# Fitting an antibody to the surface of HPr

The site on phosphocarrier protein HPr poses a mixed chemical problem. Its loops carry both basic and acidic side chains, while the neighbouring helices expose hydrophobic ones. A binder must cover the nonpolar surface and also compensate any charged groups that it removes from water.

The target sequence is: MASRKLTLTNKRGLHARAATKLVQCCQPYQARVTVSRGGQDADACNIMSLLMLGAPCGTELTVSAEGQDAEQVLDALETLFDARFEEDA

The starting antibody Fv is: VH: QVQLVQSGAEVKKPGASVKVSCKAFGYTFTDYYMHWVRQAPGQGLEWVGWINPESGKTNYAQKFQGRVTMTRDTSISTAYMELSRLRSDDTAVYYCAREGSLWAFLDIWGQGTMVTVSS VL: DIQMTQSPSSVSASVGDRVTIACRASESIYALFNWYQQRPGKAPQLLIYAVFNRESGVPSRFSGSGSGTDFTLTINSLQPEDFATYYCQQNLYGRITFGGGTKLEIK

Computed backbone of the complex, before any changes:
């Protein structure tokens, strides 16, 4: 299992548009991805679970991946977070 | 209180353009995407497009590509939709609607603007 | 773009009846699916969001269900104020499409 600490810097945080892009980012990879805020975990393929994290801008999330493509999906997610989910500043 | 107030009804001839305004009250205008949705008399809802008021970025339904322009003026919290080369089947009520922040639904709607295109 | 097929186009029913309205997406839209109510002469209003969740002030007789491509709105114990047109809507990828609408008429 690999993990990264990734911080939300997009203005709206982990809202529906961001959560959708996170799910889409993970789909090509052979890996199970979990997003954690404190003690609450969300499966990255489940938009409802991601939204229930309630993570605003500035939140540090622990993103973990398990599977053949674990490092690759974490690299892609880091790029997505760095791009602020393609939301304008 | 949160509301959207639209400009008044318009009567236009085929080939003309119309520009509808939508002024936002009671919230931070640049924090929420603004959508435009139209409804021809007796017909269903048809999405026209959205604008991000912060950046000015837009996304238009394919049907309206090349005929619609959405803009905004952040200093007066107002969104605009301009539709050109009007034809009779553009006769409709045009709504502006705010996209809710968490679940991306249209949570606040303007009262609608009737645009009538007749020769 | 994603097509939303809504059925039936109209329903005639009595107060107290149970009414079911269906909506099918042309591809999986996950839970980015909403229902709107439009009363005659008024703008649409959000009824149910993210498939299951009632908007504030929506009576418990309204419920949503479904997943993936097939979604349903159910009204239990129909009331006179429920006479309206109902629209389903998807917002996957930020490009909205609506269903064709279901006009609910009280007998």
């Amino acid at each position: 299992m690999a993990s990264r600490k990734l911080t939300l810097t997009n203005k709206r945080g982990l809202h529906a548009r961001a959560a959708t892009k996170l799910v889409q980012c993970c789909q090509p990879y052979q890996a199970r991805v979990t997003v954690s805020r404190g003690g609450q975990d969300a499966d990255a393929c489940n938009i409802m679970s991601l939204l229930m994290l309630g993570a605003p801008c500035g939140t540090e999330l622990t993103v973990s991946a398990e599977g053949q493509d674990a490092e690759q999906v974490l690299d892609a997610l880091e790029t997505l977070f760095d791009a602020r989910f393609e939301e304008d500043a | 209180q949160v509301q959207l107030v639209q400009s008044g009804a318009e009567v236009k001839k085929p080939g003309a353009s119309v520009k509808v305004s939508c002024k936002a009250f009671g919230y931070t205008f640049t924090d929420y995407y603004m959508h435009w949705v139209r409804q021809a008399p007796g017909q269903g809802l048809e999405w026209v497009g959205w604008i991000n008021p912060e950046s000015g970025k837009t996304n238009y339904a394919q049907k309206f590509q090349g005929r619609v322009t959405m803009t905004r003026d952040t200093s007066i919290s107002t969104a605009y939709m301009e539709l050109s080369r009007l034809r009779s089947d553009d006769t409709a009520v045009y709504y502006c609607a705010r996209e809710g922040s968490l679940w991306a639904f249209l949570d606040i709607w303007g009262q609608g603007t009737m645009v009538t295109v007749s020769s | 773009d994603i097509q939303m097929t809504q059925s039936p186009s109209s329903v005639s029913a009595s107060v107290g009846d149970r009414v079911t309205i269906a909506c099918r997406a042309s591809e999986s839209i996950y839970a980015l699916f909403n229902w709107y109510q439009q009363r005659p002469g008024k703008a649409p209003q959000l009824l149910i969001y993210a498939v299951f969740n009632r908007e504030s002030g929506v009576p418990s007789r309204f419920s949503g269900s479904g997943s993936g491509t097939d979604f349903t709105l159910t009204i239990n114990s129909l009331q006179p104020e429920d006479f309206a047109t109902y629209y389903c809507q998807q917002n996957l990828y930020g490009r909205i499409t609506f269903g064709g609408g279901t006009k609910l008429e009280i007998k």

HC and LC mark the antibody's heavy and light chains, and residues without either prefix belong to HPr. Numbering is sequential along each chain and follows no antibody convention. All structures and binding outcomes here are computed, with no affinity measurements behind them. Each trial modifies the working design, meaning the best so far, and is compared with it.

In the starting model, the heavy chain meets HPr's charged Lys11, Arg12, Arg17 and Asp88. HC Trp103 and the light chain cover a hydrophobic patch formed by Ile47, Met48 and Leu51.

## The helical face and the Lys11 loop

Trial 1 combines LC Leu32→Trp with LC Leu92→Glu, and computed binding goes down. Beforehand, LC Leu32 in CDR-L1 rests against Ile47, and LC Leu92 in CDR-L3 grazes Thr20. The variant cannot be placed reliably, so crowding by tryptophan and poor solvation of glutamate are only possibilities. Neither swap is kept.

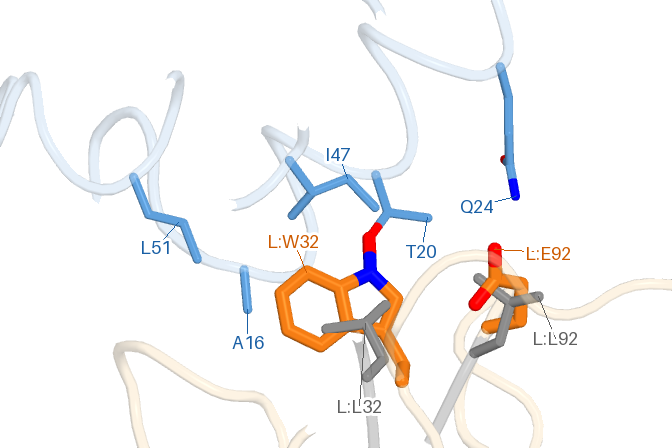
LC Leu32→Trp and LC Leu92→Glu are shown near Thr20 and Ile47, with old side chains gray, new ones orange and target residues blue. These views use one predicted model apiece and draw its polar contacts as dashes; the text follows the consensus of the predictions, so the two can differ.

Trial 2, HC Ser101→Thr with LC Leu32→Ile, is predicted to be neutral. The backbone hydrogen bond from HC 101 to Arg12 gives way to a faint contact with His15, and LC 32 leaves Ile47 and only brushes Ala16. New packing of HC Tyr33 against Arg12 may offset these losses. The working design is unchanged.

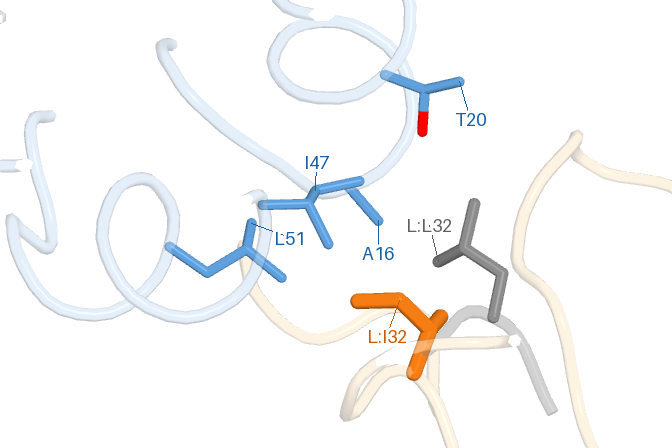
LC Leu32→Ile is shown with HPr's Ala16, Thr20, Ile47 and Leu51.

In trial 3, HC Asp31→Gly and HC Tyr32→Leu give a variant predicted to bind more weakly. In CDR-H1, HC Asp31 normally forms a salt bridge with Lys11 and a backbone hydrogen bond to Arg12, which HC Tyr32 just reaches. Removing the acid is a plausible cost, but no dependable structure emerges and the swaps are not tested separately. Both are dropped.

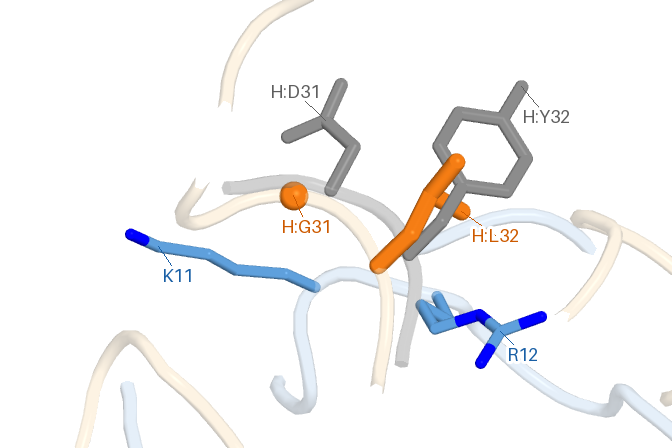
HC Asp31→Gly and HC Tyr32→Leu appear beside HPr's Lys11 and Arg12.

## CDR-H3 and the segment from Arg12 to Arg17

Trial 4 makes the single swap HC Ala104→Asp, and computed binding goes up sharply. The alanine only skims Ala16. Aspartate forms salt bridges with Arg12 and Arg17, hydrogen bonds to His15 and the Arg17 backbone, and fits against His15 and Ala16. A carboxylate seems well suited to this cluster of positive charges and hydrogen bond donors, enough to outweigh lost light chain contacts with Ile47 and Gln24. This becomes the working design.

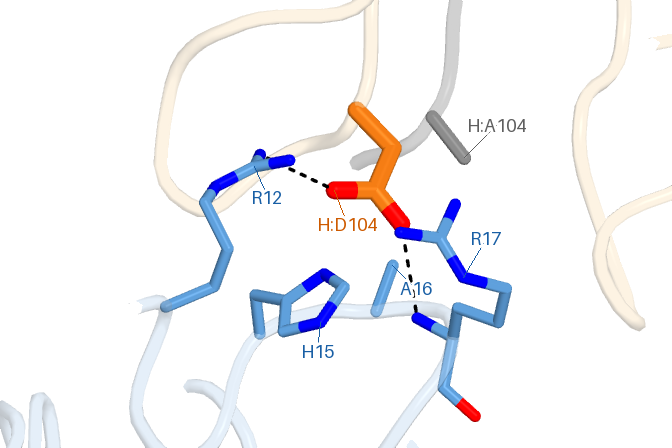
HC Ala104→Asp is shown among HPr's Arg12, His15, Ala16 and Arg17.

Trial 5 pairs HC Asp31→Tyr with HC Asp104→Glu and is predicted to be strongly deleterious. The tyrosine lies against Lys11 but cannot retain the salt bridge. The glutamate still engages His15 and Arg17, yet loses the bridge to Arg12. Its extra methylene may misplace the charge, although either swap could be responsible, and neither is retained.

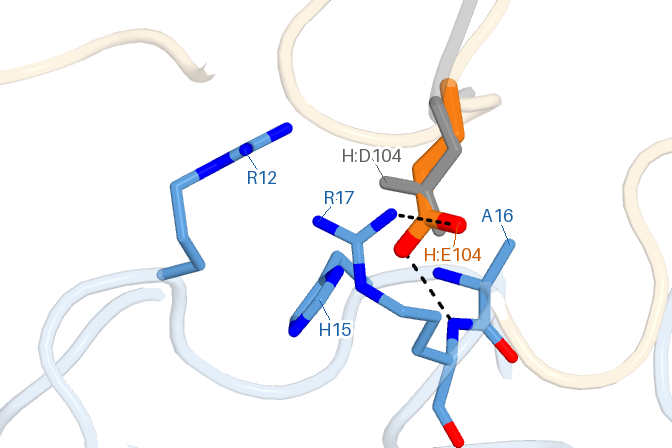
HC Asp104→Glu appears with HPr's Arg12, His15, Ala16 and Arg17.

With HC Asp104→Asn alone, the trial 6 variant is predicted to bind far more weakly. Asparagine hydrogen bonds to the backbone of Ala16 and Arg17, but the salt bridges and the His15 hydrogen bond disappear. Because the two side chains are nearly the same size, the comparison points to charge as the important property. HC Asp104 stays.

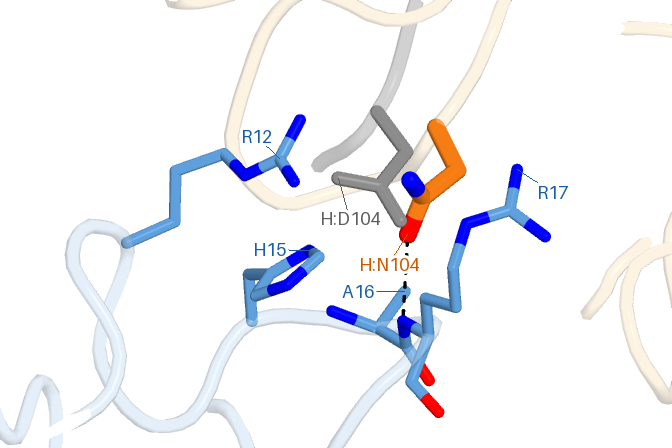
HC Asp104→Asn is drawn beside HPr's Arg12, His15, Ala16 and Arg17.

Trial 7 introduces HC Asp104→Val and LC Ala31→Gln, and computed binding falls steeply. Valine cannot reproduce the aspartate's polar contacts, and glutamine adds polar bulk where LC Ala31 sits against Met48. The variant's placement is too uncertain to show new contacts, though the result agrees with a need for charge at HC 104. The working design stands.

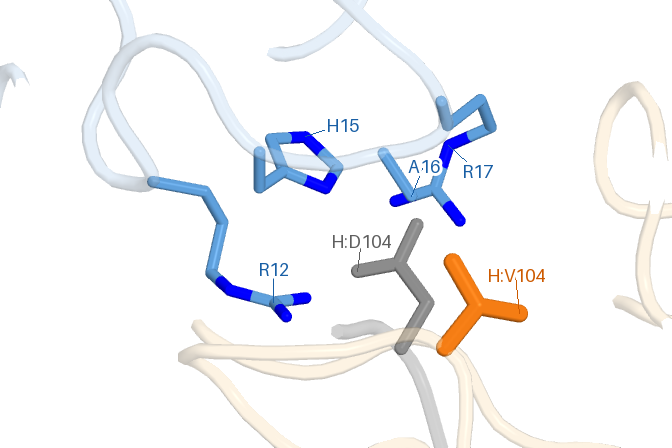
HC Asp104→Val is overlaid on the earlier design's pose, with HPr's Arg12, His15, Ala16 and Arg17.

## The hydrophobic patch and its charged neighbours

Trial 8, HC Trp103→Phe with LC Gly94→Asp, is predicted to be beneficial. The smaller ring still covers Met48 and Leu51 but gives up Met52. Where glycine has no lasting contact, LC Asp94 lies against Arg17 and forms a salt bridge with it, while HC Asp104 loses its own bridge to that arginine. Light chain packing on Ile47 and Gln24 returns. The gain could reflect ring fit, added charge or both, and both swaps are carried forward.

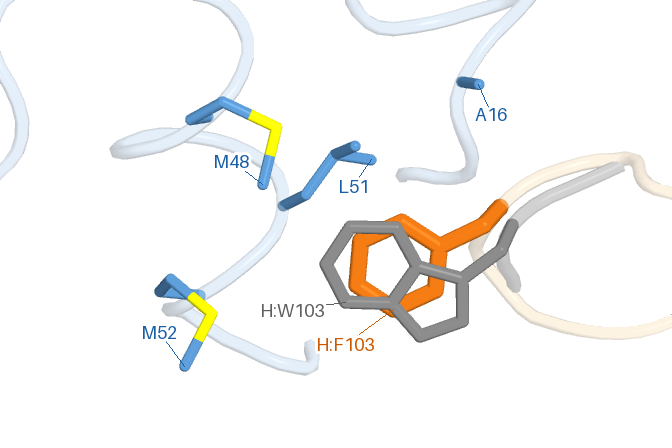
HC Trp103→Phe is shown with HPr's Ala16, Met48, Leu51 and Met52.

In trial 9, HC Ser101→Pro leaves computed binding about the same. Proline loses the backbone hydrogen bond to Arg12, but neighbouring HC Gly100 gains one, which suggests that the loop can supply this contact from either position. The serine is retained.

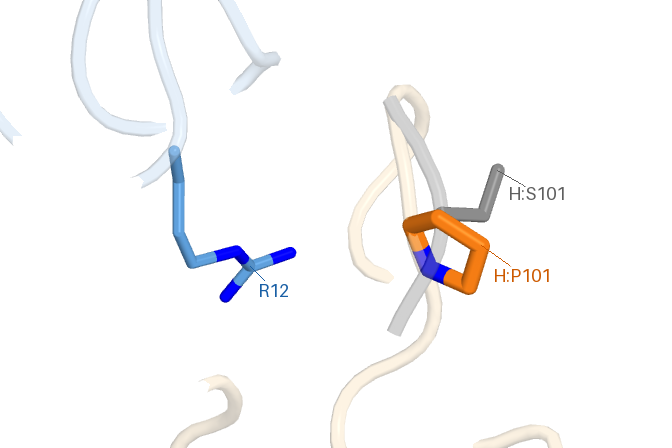
HC Ser101→Pro appears next to HPr's Arg12.

Trial 10 combines HC Glu54→Asp and LC Asn91→Ser, and the variant is predicted to bind much more weakly. The shorter CDR-H2 acid keeps its salt bridge with Lys11 but no longer lies against Asp88 and Ala89. LC 91 makes no stable target contact in either form. Elsewhere, HC Asp104 loses its bonds to Arg12 and His15, and HC Leu102 leaves Leu51. These conservative swaps may therefore disturb the centre of the interface indirectly, and both are discarded.

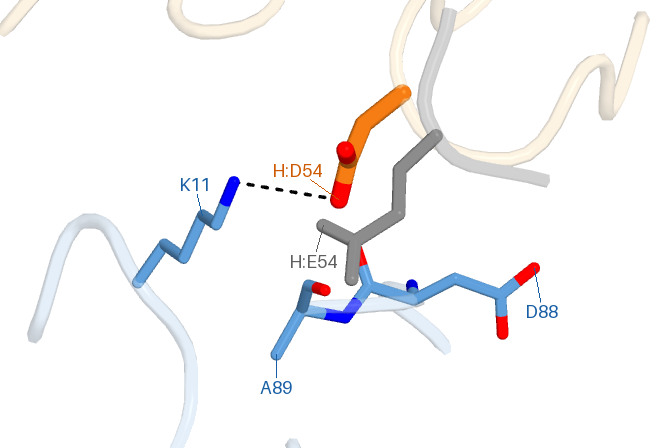
HC Glu54→Asp is drawn with HPr's Lys11, Asp88 and Ala89.

For trial 11, HC Gly100→His, computed binding goes up. Glycine scarcely meets Arg12, whereas histidine makes a backbone hydrogen bond to it. HC Asp104 regains its bridge to Arg17 and LC Ala50 settles against Met48, although packing is lost between HC Leu102 and Leu51 and between LC Asp94 and Arg17. Since the new bond uses the backbone, replacing flexible glycine may favor a useful loop shape. The swap joins the working design.

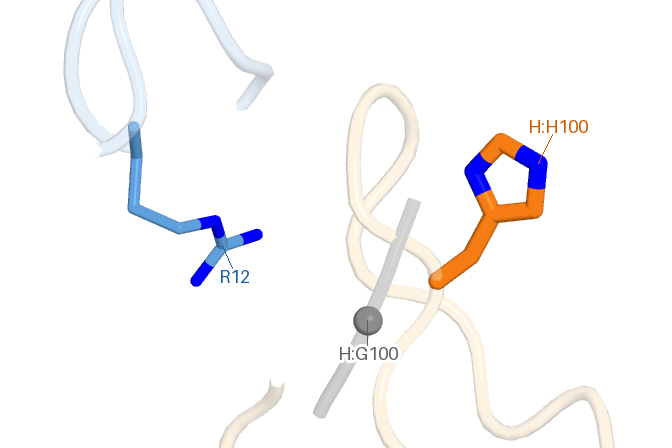
HC Gly100→His is shown beside HPr's Arg12.

Trial 12 makes LC Tyr30→Thr and LC Leu92→Thr, and the result is predicted to bind more tightly. LC Thr30 contacts Ile47 as the tyrosine does, while LC 92 goes from packing against Thr20 to a marginal touch. The contacts do not explain the gain. Both threonines are carried forward.

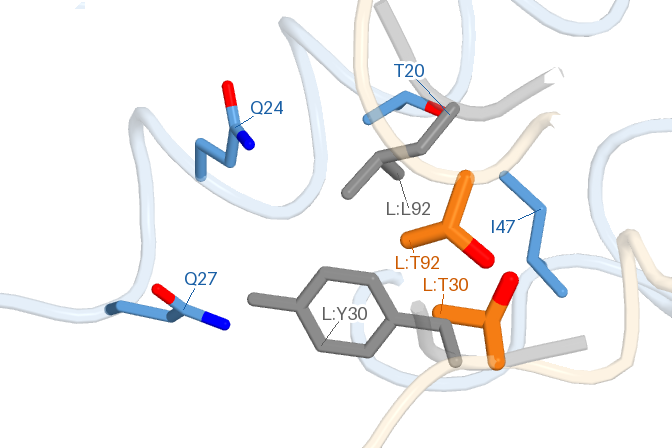
LC Tyr30→Thr and LC Leu92→Thr appear with HPr's Thr20, Gln24, Gln27 and Ile47.

## Backbone contacts and the heavy chain rim

Trial 13, HC His100→Asp with HC Leu102→Ile, is predicted to be deleterious. The respective backbone hydrogen bonds to Arg12 and Ala16 persist, and HC Tyr32 gains packing against Arg12, so the contacts offer no clear cause. An extra acid near an arginine evidently guarantees nothing. The pair is set aside.

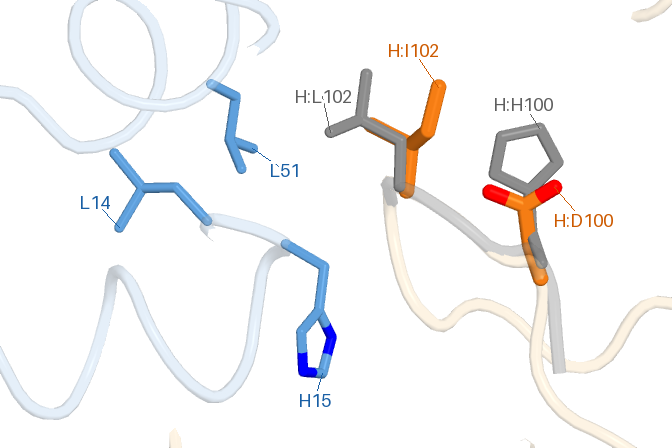
HC Leu102→Ile and HC His100→Asp are shown with HPr's Leu14, His15 and Leu51.

In trial 14, HC Asn52→Asp and LC Ile96→Leu produce no appreciable change in computed binding. HC 52 trades a glancing contact with Asp88 for one with Lys11, and LC 96 has no steady partner on HPr before or after. HC Asp104 adds packing against His15, but the swapped positions seem peripheral. The working design remains as it is.

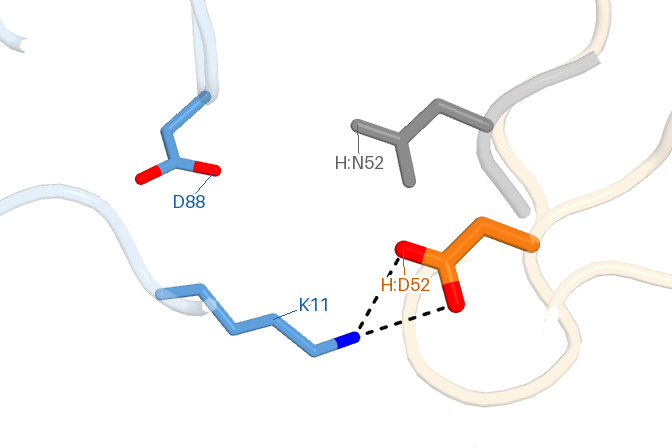
HC Asn52→Asp is drawn with HPr's Lys11 and Asp88.

Trial 15 tests HC Asp31→Glu with HC Ser101→Leu, and the prediction is neutral. By this stage HC 31 has no bridge to Lys11, and either acid merely brushes Arg12. HC Leu101 keeps the backbone hydrogen bond to Arg12 and adds packing there, consistent with a position that tolerates varied side chains. Neither swap is adopted.

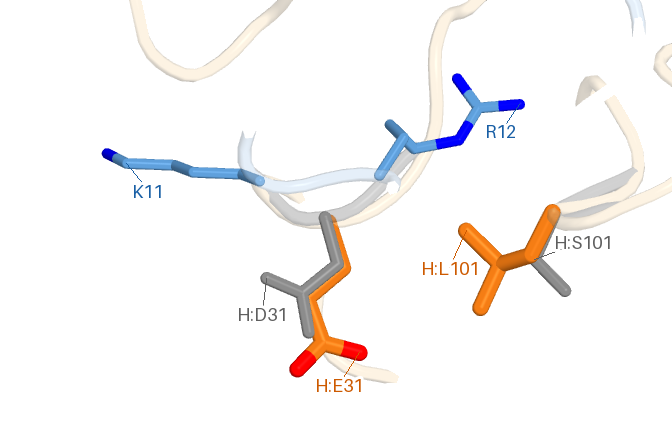
HC Ser101→Leu and HC Asp31→Glu appear beside HPr's Lys11 and Arg12.

With HC Lys57→Phe and HC Leu102→Tyr, the trial 16 variant is predicted to bind about as tightly as before. HC 57 exchanges a hydrogen bond to the Glu86 backbone for packing against Asp88. The tyrosine keeps the main-chain bond to Ala16, hydrogen bonds to the backbone of Leu14, Leu51, Gly54 and Ala55, and adds packing nearby. LC Asp94 also bridges to Arg17. However, HC Phe103 leaves Met48 and HC Glu54 loses packing against Lys11. These losses, and perhaps the cost of desolvating polar groups, may cancel the gains. The swaps are not kept.

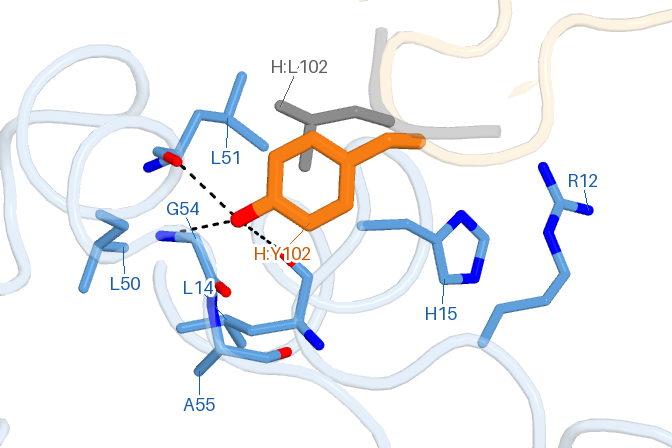
HC Leu102→Tyr is shown with HPr residues including Leu14, His15, Leu51, Gly54 and Ala55.

## The interface as a whole

The best design overall comes from trial 12 and is predicted to bind far more tightly than the start, with a confidently modelled interface. It carries HC Gly100→His, HC Trp103→Phe, HC Ala104→Asp, LC Tyr30→Thr, LC Leu92→Thr and LC Gly94→Asp.

Its sequence is: VH: QVQLVQSGAEVKKPGASVKVSCKAFGYTFTDYYMHWVRQAPGQGLEWVGWINPESGKTNYAQKFQGRVTMTRDTSISTAYMELSRLRSDDTAVYYCAREHSLFDFLDIWGQGTMVTVSS VL: DIQMTQSPSSVSASVGDRVTIACRASESITALFNWYQQRPGKAPQLLIYAVFNRESGVPSRFSGSGSGTDFTLTINSLQPEDFATYYCQQNTYDRITFGGGTKLEIK

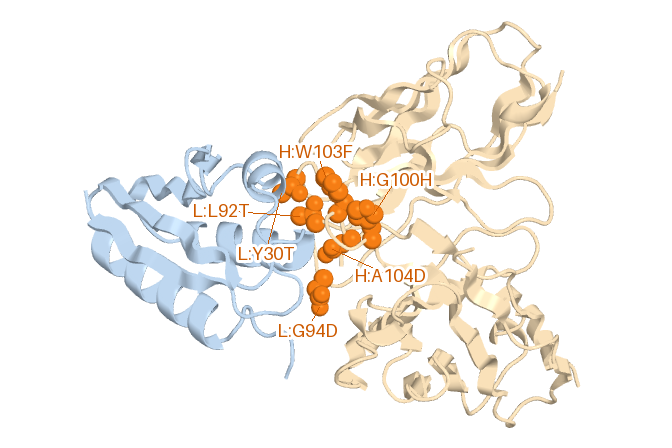
The whole final complex is shown with HPr pale blue, the antibody pale orange and side chains that differ from the start as orange spheres.

Above all, the predictions favor aspartate at HC 104, where a short acid joins HC Glu99 in pairing with Arg12 and Arg17 and also hydrogen bonds to His15. Beside it, they favor a loop whose backbone at HC 100 to 102 meets Arg12 and Ala16, with histidine preferred over glycine at HC 100 and latitude at HC 101. At the rim, HC Glu54 pairs with Lys11 and HC Tyr33 lies against Arg17.

Over the hydrophobic patch, the favored design places an aromatic ring at HC 103 and small or aliphatic side chains at LC 30, 31, 32 and 50. HC Phe103, LC Asp94 and the new threonines are supported only as members of pairs.

The predictions argue most directly against removing the charge at HC 104. Paired swaps also counsel caution about lengthening that acid, shortening HC Glu54 or adding bulk at LC 31 and 32. Extra contacts alone are a poor guide, because the models appear to reward the precise placement of charge more than a larger footprint.